# Substitutions in a nanobody designed against a Hymenobacter transposase protein

The target is the transposase IS110-like N-terminal domain-containing protein from an unclassified Hymenobacter.

Target sequence: MRAASPLTPLKYVVGIDIAKDTFVACFGHIDTSQHLSFGKETTFANTLAGFTALLVWTAKQQVVAAPQWFVVEATGVYYEELAYFLADNAQALSVLLPNKVKHFA

Starting nanobody, numbered sequentially along its chain: EVQLVESGGGLVQAGGSLRLSCVASGITISGHLTAWYRQPPGNERDWVATIYNDDTYYADSVKGRFTVSRDNAKNTLYLQMNSLEPEDTATYYCWDLKYNIWGQGTLVTVSS

This is the structural model for those sequences.
């Protein structure tokens, strides 16, 4: 019997750091032990071709059926085209906003 | 009610060809990112090929031998597999990204 396989994912998570012309993505999952882990980062063009490459890249890393969730940090408006693309493909997206003006503290 | 059903698997000799079909019902898959995966016996499921709109993408291990295509009128995804090798033996699954649904799989066995 070979070395142990990774734990079965409950959810895949794609973290995105987006800039004007490119974005960096890392692919991860939350496993049955509630442990979040990420793999290597990959850079994509902030264009339709890059968005398509992102989806293909995430698809090739799925080894079991599980929901997929994208998380992007909002840096200006650079995320908007990606967000529309993901919505058009019914992909769940959370946008992390640098919203410090109305912070409840 | 929404489902993907694969067919076309079977036993074939090395060097042979097979064409797999994945018929979608309850949804229209035109324009969706759809893909083929395979699970070799005793191994994890591996990505094989993706089609999105008219663009196609392939794993290095099948590039030049396999062709993914879609017939929108028949709501069907295809995988043409040529020059089959014993290492291609696996259960083949189709998948639709938008609905995150998988088919039940079709077994391909390639004998040496």
């Amino acid at each position: 019997m070979r070395a142990a396989s990774p734990l079965t994912p409950l959810k895949y998570v794609v973290g995105i750091d987006i800039a004007k012309d490119t974005f960096v993505a890392c692919f991860g999952h939350i496993d049955t032990s509630q442990h979040l882990s990420f793999g290597k980062e990959t850079t994509f063009a902030n264009t339709l071709a890059g968005f398509t490459a992102l989806l293909v890249w995430t698809a090739k890393q799925q080894v079991v059926a599980a929901p997929q969730w994208f998380v992007v940090e909002a840096t200006g408006v650079y995320y908007e085209e990606l967000a529309y693309f993901l919505a058009d493909n019914a992909q769940a997206l959370s946008v992390l906003l640098p919203n410090k003006v109305k912070h409840f503290a | 009610e929404v489902q993907l059903v694969e067919s076309g698997g079977g036993l074939v000799q090395a060097g042979g060809s097979l064409r797999l079909s994945c018929v979608a019902s309850g949804i229209t898959i035109s324009g969706h990112l759809t893909a083929w995966y395979r699970q070799p016996p005793g191994n994890e499921r591996d990505w094989v090929a993706t089609i999105y709109n008219d663009d196609t993408y392939y794993a290095d291990s099948v590039k030049g031998r396999f062709t993914v295509s879609r017939d929108n009128a028949k709501n069907t995804l295809y995988l043409q597999m040529n020059s089959l090798e014993p290492e291609d033996t696996a259960t083949y699954y189709c998948w639709d990204l938008k609905y995150n649904i998988w088919g039940q799989g079709t077994l391909v066995t390639v004998s040496s």

Every structure and every change in binding described here is a computational prediction, not an experimental observation.

## 1. L33->G

Q: What happens when L33->G removes a side chain from the nanobody's CDR1?

A: The mutant ranks far lower than the starting design, which remains the baseline. Binder L33 rests against L55 on a target helix, pairing one hydrophobic side chain with another. With glycine, no reliable binding arrangement emerges. Glycine probably leaves a gap beside target L55 and may also loosen the binder's backbone.

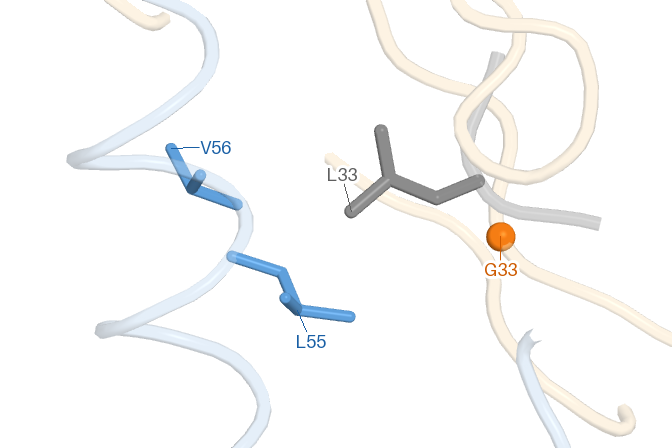
L33->G is shown near target L55 and V56, with the old side chain in gray, the new residue in orange and the target's residues in blue. The close-ups each come from a single predicted structure, whose polar contacts are dashed; the text goes by what most predictions agree on, which may be fewer bonds.

## 2. L33->P

Q: Proline has a nonpolar ring. How does L33->P fare?

A: It is predicted to be severely damaging, and leucine stays. The nanobody again cannot be placed with confidence. Proline's ring curls back onto its own backbone, so it may fall short of target L55. It also removes a backbone NH and restricts the chain's geometry, which could disturb the local fold.

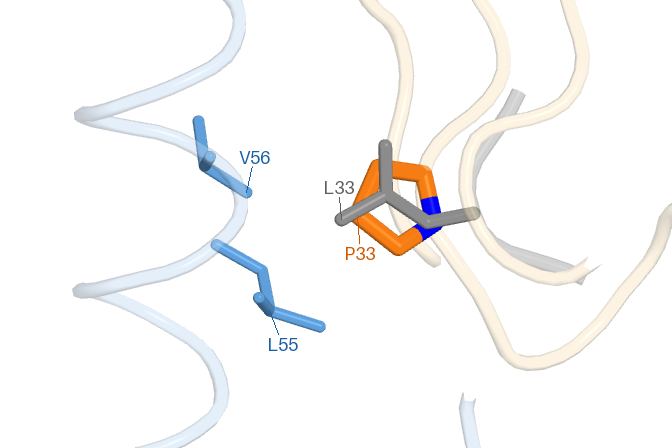
L33->P is shown beside target L55 and V56.

## 3. L97->Q

Q: In CDR3, what follows from trading a hydrocarbon side chain for a polar one with L97->Q?

A: The substitution is predicted to be tolerated, ranking about level with the baseline, which keeps L97. Leucine touches target L55 and Q91, while glutamine retains only L55. Elsewhere, binder L33 gains target V56, binder Y37 stops packing against target A59, and binder Y57 loses target T52. Glutamine's methylene groups may partly stand in for leucine, with the other shifts roughly balancing out.

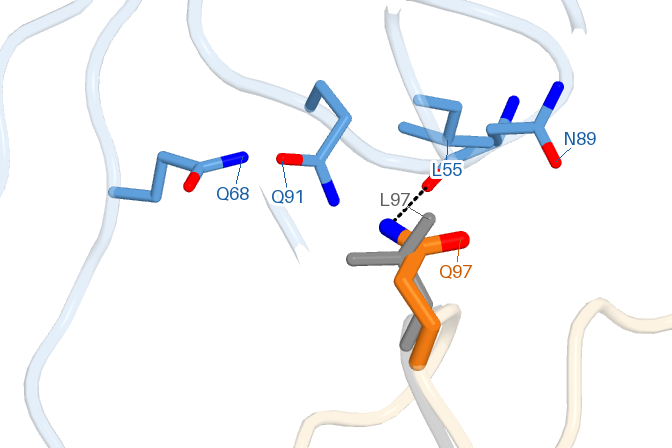
L97->Q is drawn with target L55, Q68, N89 and Q91.

## 4. Y57->K

Q: What does Y57->K do when it replaces a CDR2 aromatic ring with a flexible, charged chain?

A: It ranks worse, so tyrosine is retained. Binder Y57 lies across T52 and V56, a turn apart on the target helix. Lysine reaches V56 but not T52, and binder Y37 also loses its packing against target A59. A broad ring seems to cover this surface better than a narrow chain with a water-seeking tip.

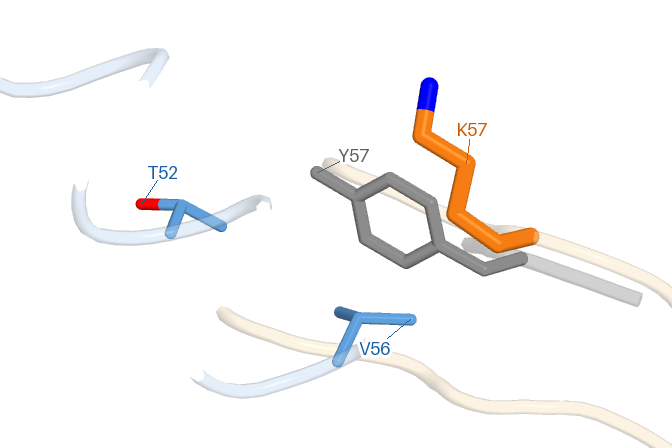
Y57->K appears next to target T52 and V56.

## 5. L33->F/T50->H/Y52->F

Q: How does the nanobody respond to L33->F/T50->H/Y52->F?

A: This mutant ranks far worse and is set aside. In the baseline, binder L33 meets target L55, and binder T50 only grazes target V56. Binder Y52 lies against target T52 and F85 and hydrogen-bonds to target N89. The mutant has no dependable placement. The new rings at 33 and 50 may crowd the helix, and phenylalanine at 52 lacks tyrosine's hydrogen-bonding hydroxyl, but these effects cannot be separated.

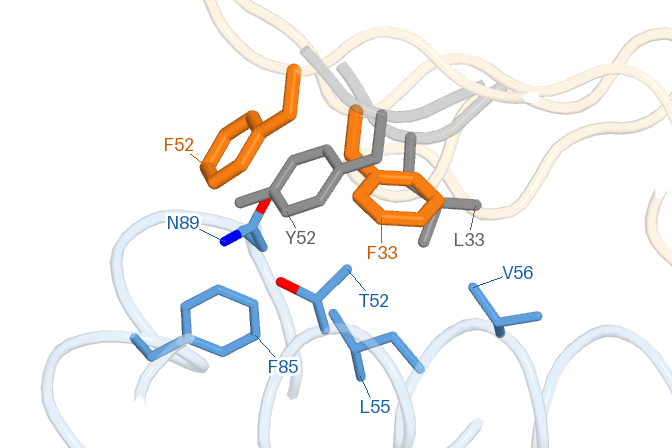
Y52->F and L33->F are shown among target T52, L55, V56, F85 and N89.

## 6. Y52->Q/Y57->H/K98->P

Q: What comes of changing CDR2 and CDR3 together with Y52->Q/Y57->H/K98->P?

A: The combination is predicted to be highly damaging, leaving the baseline as it is. Where this mutant would sit is uncertain. It gives up the tyrosines that cover target T52, V56 and F85, along with the lysine that leans on target A90. Reduced aromatic surface or a CDR3 stiffened by proline could each contribute.

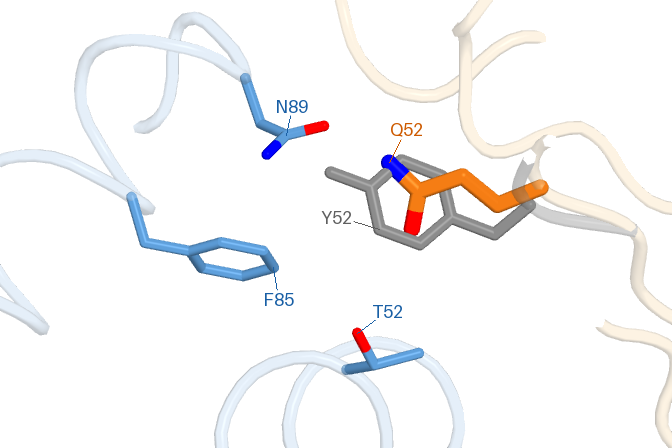
Y52->Q is shown near target T52, F85 and N89, with the mutant superimposed on the baseline's pose.

## 7. L33->M/T50->D

Q: What about L33->M/T50->D, which pairs a flexible hydrophobic residue with an acidic one?

A: The pair ranks much lower and is not carried forward. No convincing complex is found. Methionine could in principle meet target L55, though it is less rigid than leucine. Aspartate would put a charge near the nonpolar target V56, where shedding water is costly. Either substitution, or both, may be responsible.

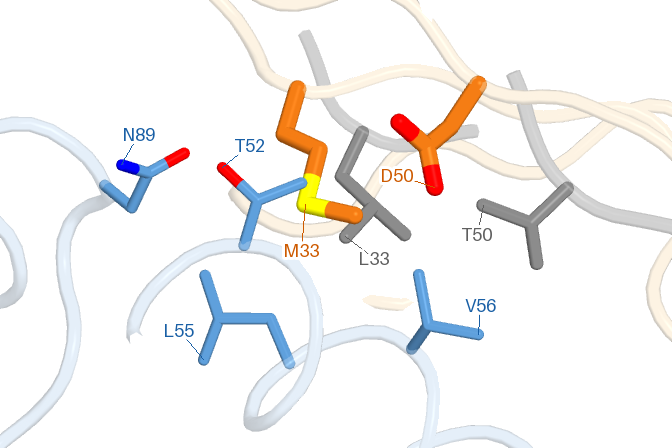
L33->M and T50->D are drawn with target T52, L55, V56 and N89.

## 8. N100->W

Q: What is the effect of placing a large aromatic residue in CDR3 with N100->W?

A: It is predicted to be severely damaging, so asparagine stays. Binder N100 hydrogen-bonds to the backbone of A66 in a target loop, whereas the mutant yields no trustworthy docking position. A small amide suits an exposed peptide backbone. Tryptophan probably cannot reproduce that bond's geometry and may be too bulky for the space.

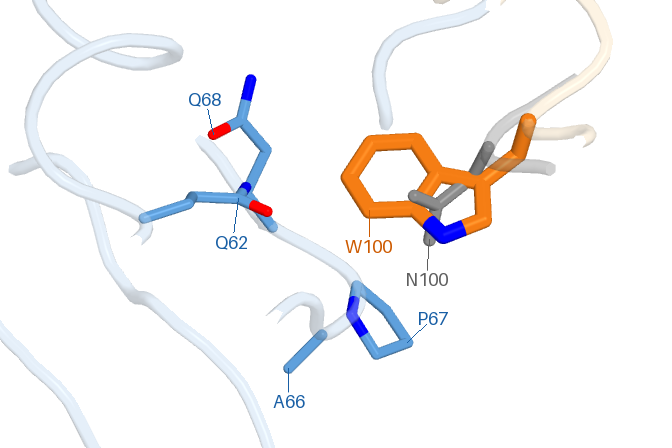
N100->W is shown by target Q62, A66, P67 and Q68.

## 9. L33->Y/Y52->W/L97->T

Q: L33->Y/Y52->W/L97->T enlarges two side chains and shortens a third. Where does it rank?

A: It ranks far lower than the baseline, which stands. The mutant's position on the target is unresolved. Binder L33 and L97 both touch target L55 in the baseline, so a bulky tyrosine and a short threonine might upset that shared packing. Tryptophan at 52 also lacks the hydroxyl that tyrosine can offer target N89. No single cause is isolated.

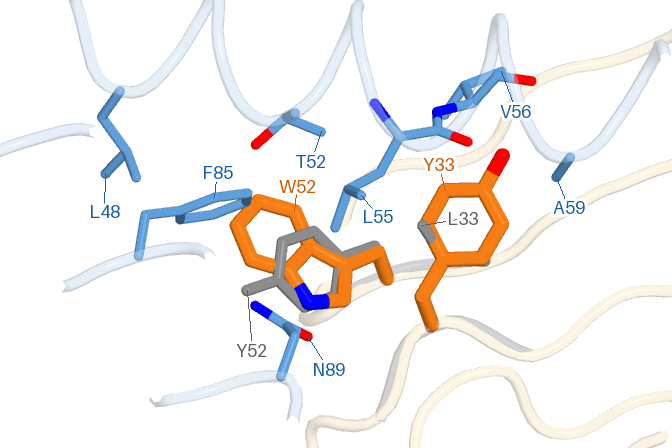
Y52->W and L33->Y are overlaid on the baseline's pose, near target T52, L55, V56, F85 and N89.

## 10. L33->Y/Y52->F/L97->S

Q: How do the same positions behave with L33->Y/Y52->F/L97->S?

A: This mutant also ranks much worse and is dropped, again without a reliable bound structure. Tyrosine at 33 is shared with the previous mutant, which makes crowding there plausible but unproven. Serine at 97 offers little surface to target L55, and phenylalanine at 52 has no side-chain group to hydrogen-bond with target N89.

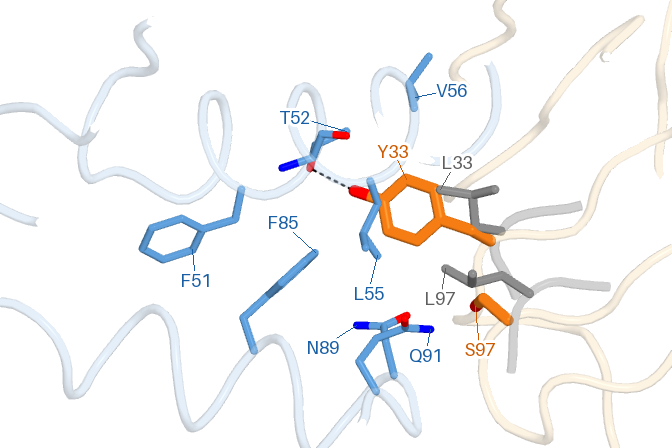
L33->Y and L97->S appear with target residues including T52, L55, V56 and Q91.

## 11. T34->L/K98->H

Q: What happens with T34->L/K98->H, one substitution in CDR1 and one in CDR3?

A: The pair is predicted to be advantageous and becomes the new baseline. Where binder K98 touches only target A90, histidine lies against target N89 as well. Binder position 34 makes no lasting target contact before or after, and binder Y57 loses target T52. The flat imidazole may fit the end of this target helix better than lysine does, although L34 could also help from within the nanobody.

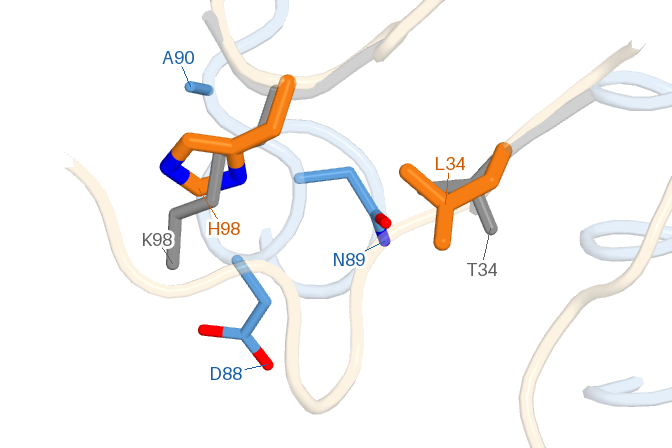
K98->H and T34->L are shown with target D88, N89 and A90.

## 12. G31->H/L97->T/H98->W

Q: Starting from this baseline, how does G31->H/L97->T/H98->W perform?

A: It ranks far worse, and none of its substitutions is kept. Its binding mode cannot be assigned with confidence. Threonine may be too short to replace binder L97 against target L55 and Q91, and tryptophan may overfill the site by target N89 and A90. Binder G31 has no stable target contact, but replacing it could reshape CDR1.

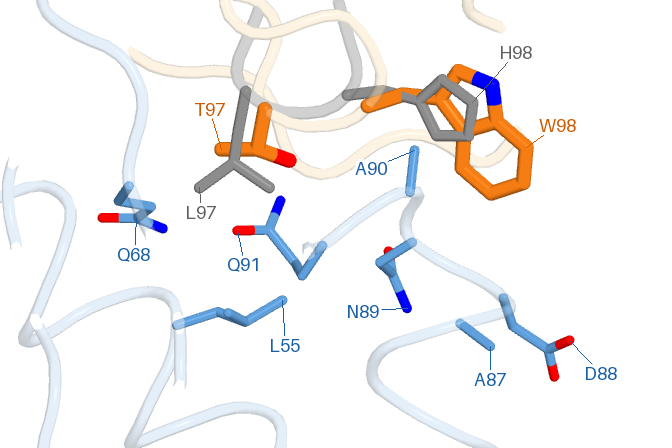
H98->W and L97->T are drawn near target L55, D88, N89, A90 and Q91.

## 13. G31->L/T50->I/W95->F

Q: G31->L/T50->I/W95->F alters every CDR. What is the result?

A: The mutant ranks higher, and all three substitutions enter the baseline. Binder T50 merely brushes target V56, whereas I50 settles against target K60, perhaps along lysine's hydrocarbon stem. Binder F95 keeps tryptophan's contact with target Q62 but loses A59, and position 31 still has no consistent partner.

Nearby, binder L33 gains target A59, binder Y37 gains target Q62, and binder Y52 gains target L55. The helix appears to sit more snugly, though this mutant alone cannot show which substitution is responsible.

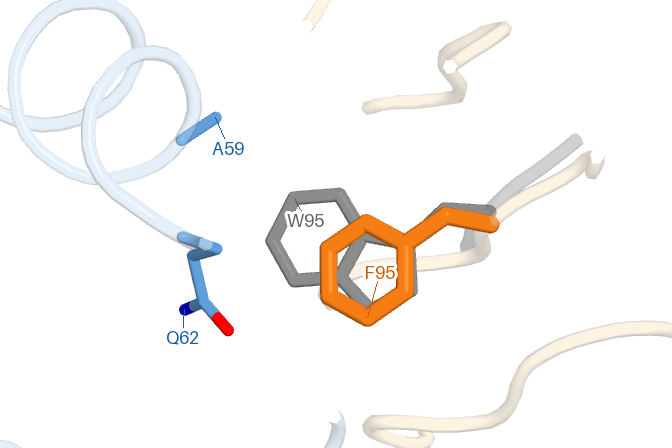
W95->F is shown beside target A59 and Q62.

## 14. I50->T

Q: What if I50->T restores threonine while binder L31 and F95 stay in place?

A: The reversal is predicted to be strongly damaging, so isoleucine remains. Threonine loses target K60 and only skims target V56. The recently gained contacts of binder L33, Y37 and Y52, with target A59, Q62 and L55 respectively, also disappear. This isolates I50 as important in the current baseline. Both residues are beta-branched, so isoleucine's extra nonpolar bulk probably helps seat the helix against its neighbours.

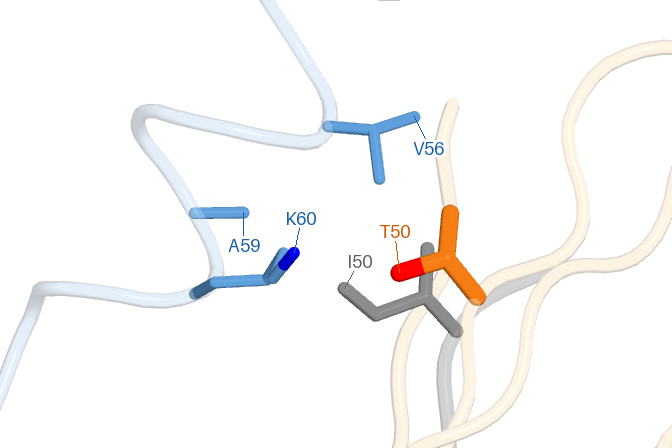
I50->T appears with target V56, A59 and K60.

## 15. L97->M

Q: How does the longer, unbranched side chain of L97->M compare?

A: It ranks better and joins the baseline. Methionine preserves leucine's packing against target L55 and the backbone hydrogen bond to target Q91 that the baseline now has, and it also reaches target A59. Its length and flexibility probably let it fill more of the nonpolar space along the helix. Glutamine, tolerated earlier, has a similar reach but a polar tip.

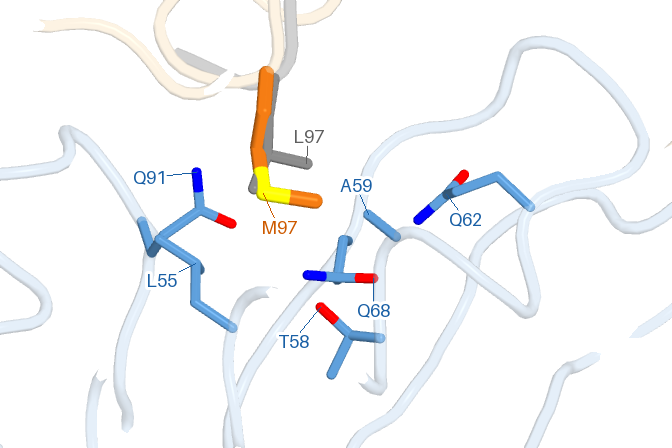
L97->M is shown among target L55, T58, A59, Q62, Q68 and Q91.

## 16. L33->I/M97->N

Q: What does L33->I/M97->N do by moving a branch point and introducing a short amide?

A: It ranks far lower, and the baseline is unchanged. Binder L33 spans target L55, V56 and A59, but isoleucine keeps only L55. Asparagine at 97 retains the backbone hydrogen bond to target Q91 yet loses target L55 and A59. Binder Y37 also parts from target Q62, and binder Y52 from target L55 and F85. Thinner hydrophobic packing is the likely cause, though each substitution's share is unknown.

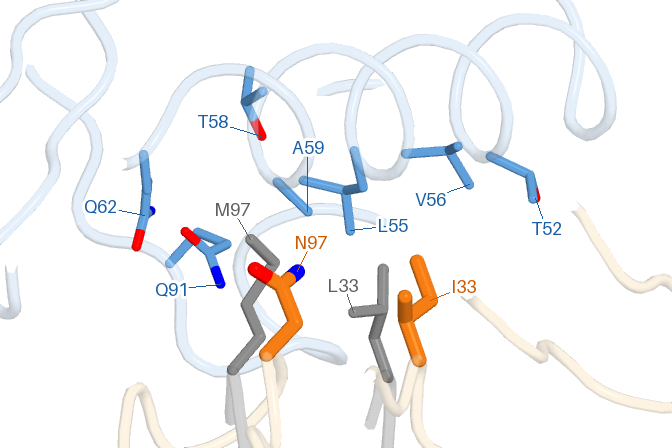
M97->N and L33->I are drawn with target residues including L55, V56, A59, Q62 and Q91.

## What this target wants from a binder

The best design overall is mutant 15, which carries G31->L/T34->L/T50->I/W95->F/L97->M/K98->H. It ranks far higher than the starting nanobody, and its interface is predicted with confidence.

Final nanobody sequence: EVQLVESGGGLVQAGGSLRLSCVASGITISLHLLAWYRQPPGNERDWVAIIYNDDTYYADSVKGRFTVSRDNAKNTLYLQMNSLEPEDTATYYCFDMHYNIWGQGTLVTVSS

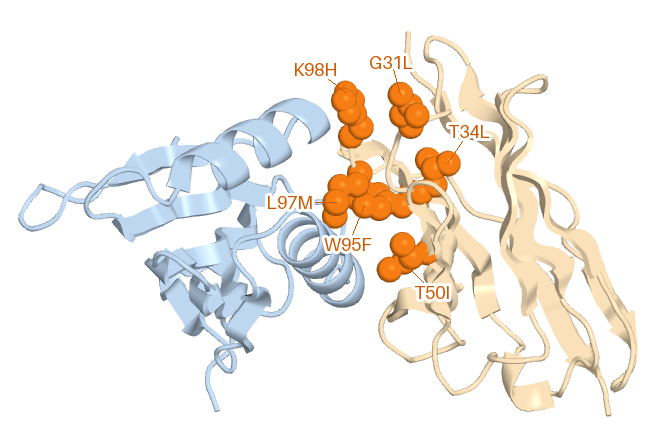
The whole final complex shows the target in pale blue and the binder in pale orange, with side chains that differ from the start as orange spheres.

The predictions favor well-fitted hydrophobic side chains against the target helix bearing L55, V56 and A59. On the binder, that means leucine at 33, methionine at 97 and isoleucine at 50, which rests against target A59 in the final model.

Around this core, they favor aromatic cover. Binder Y52 bridges target T52, L55 and F85 while hydrogen-bonding to N89, and binder Y57 covers target V56. Binder H98 lies on target N89 and A90, although its benefit is not separated from that of L34.

Hydrogen bonds involving the backbone also appear worth preserving: binder Y37 to target A59, binder N100 to target A66, and binder M97 to target Q91. The binder's framework residues R45, W47 and W102 meet target V63, K60 and A65 respectively, but like Y37 they are never varied here.

The predictions argue against glycine or proline at binder position 33, a return to threonine at 50, lysine at 57 and tryptophan at 100. More tentatively, because the evidence comes from combined substitutions, they disfavor other replacements for L33 or Y52, aspartate or histidine at 50, short polar residues at 97, and proline or tryptophan at 98.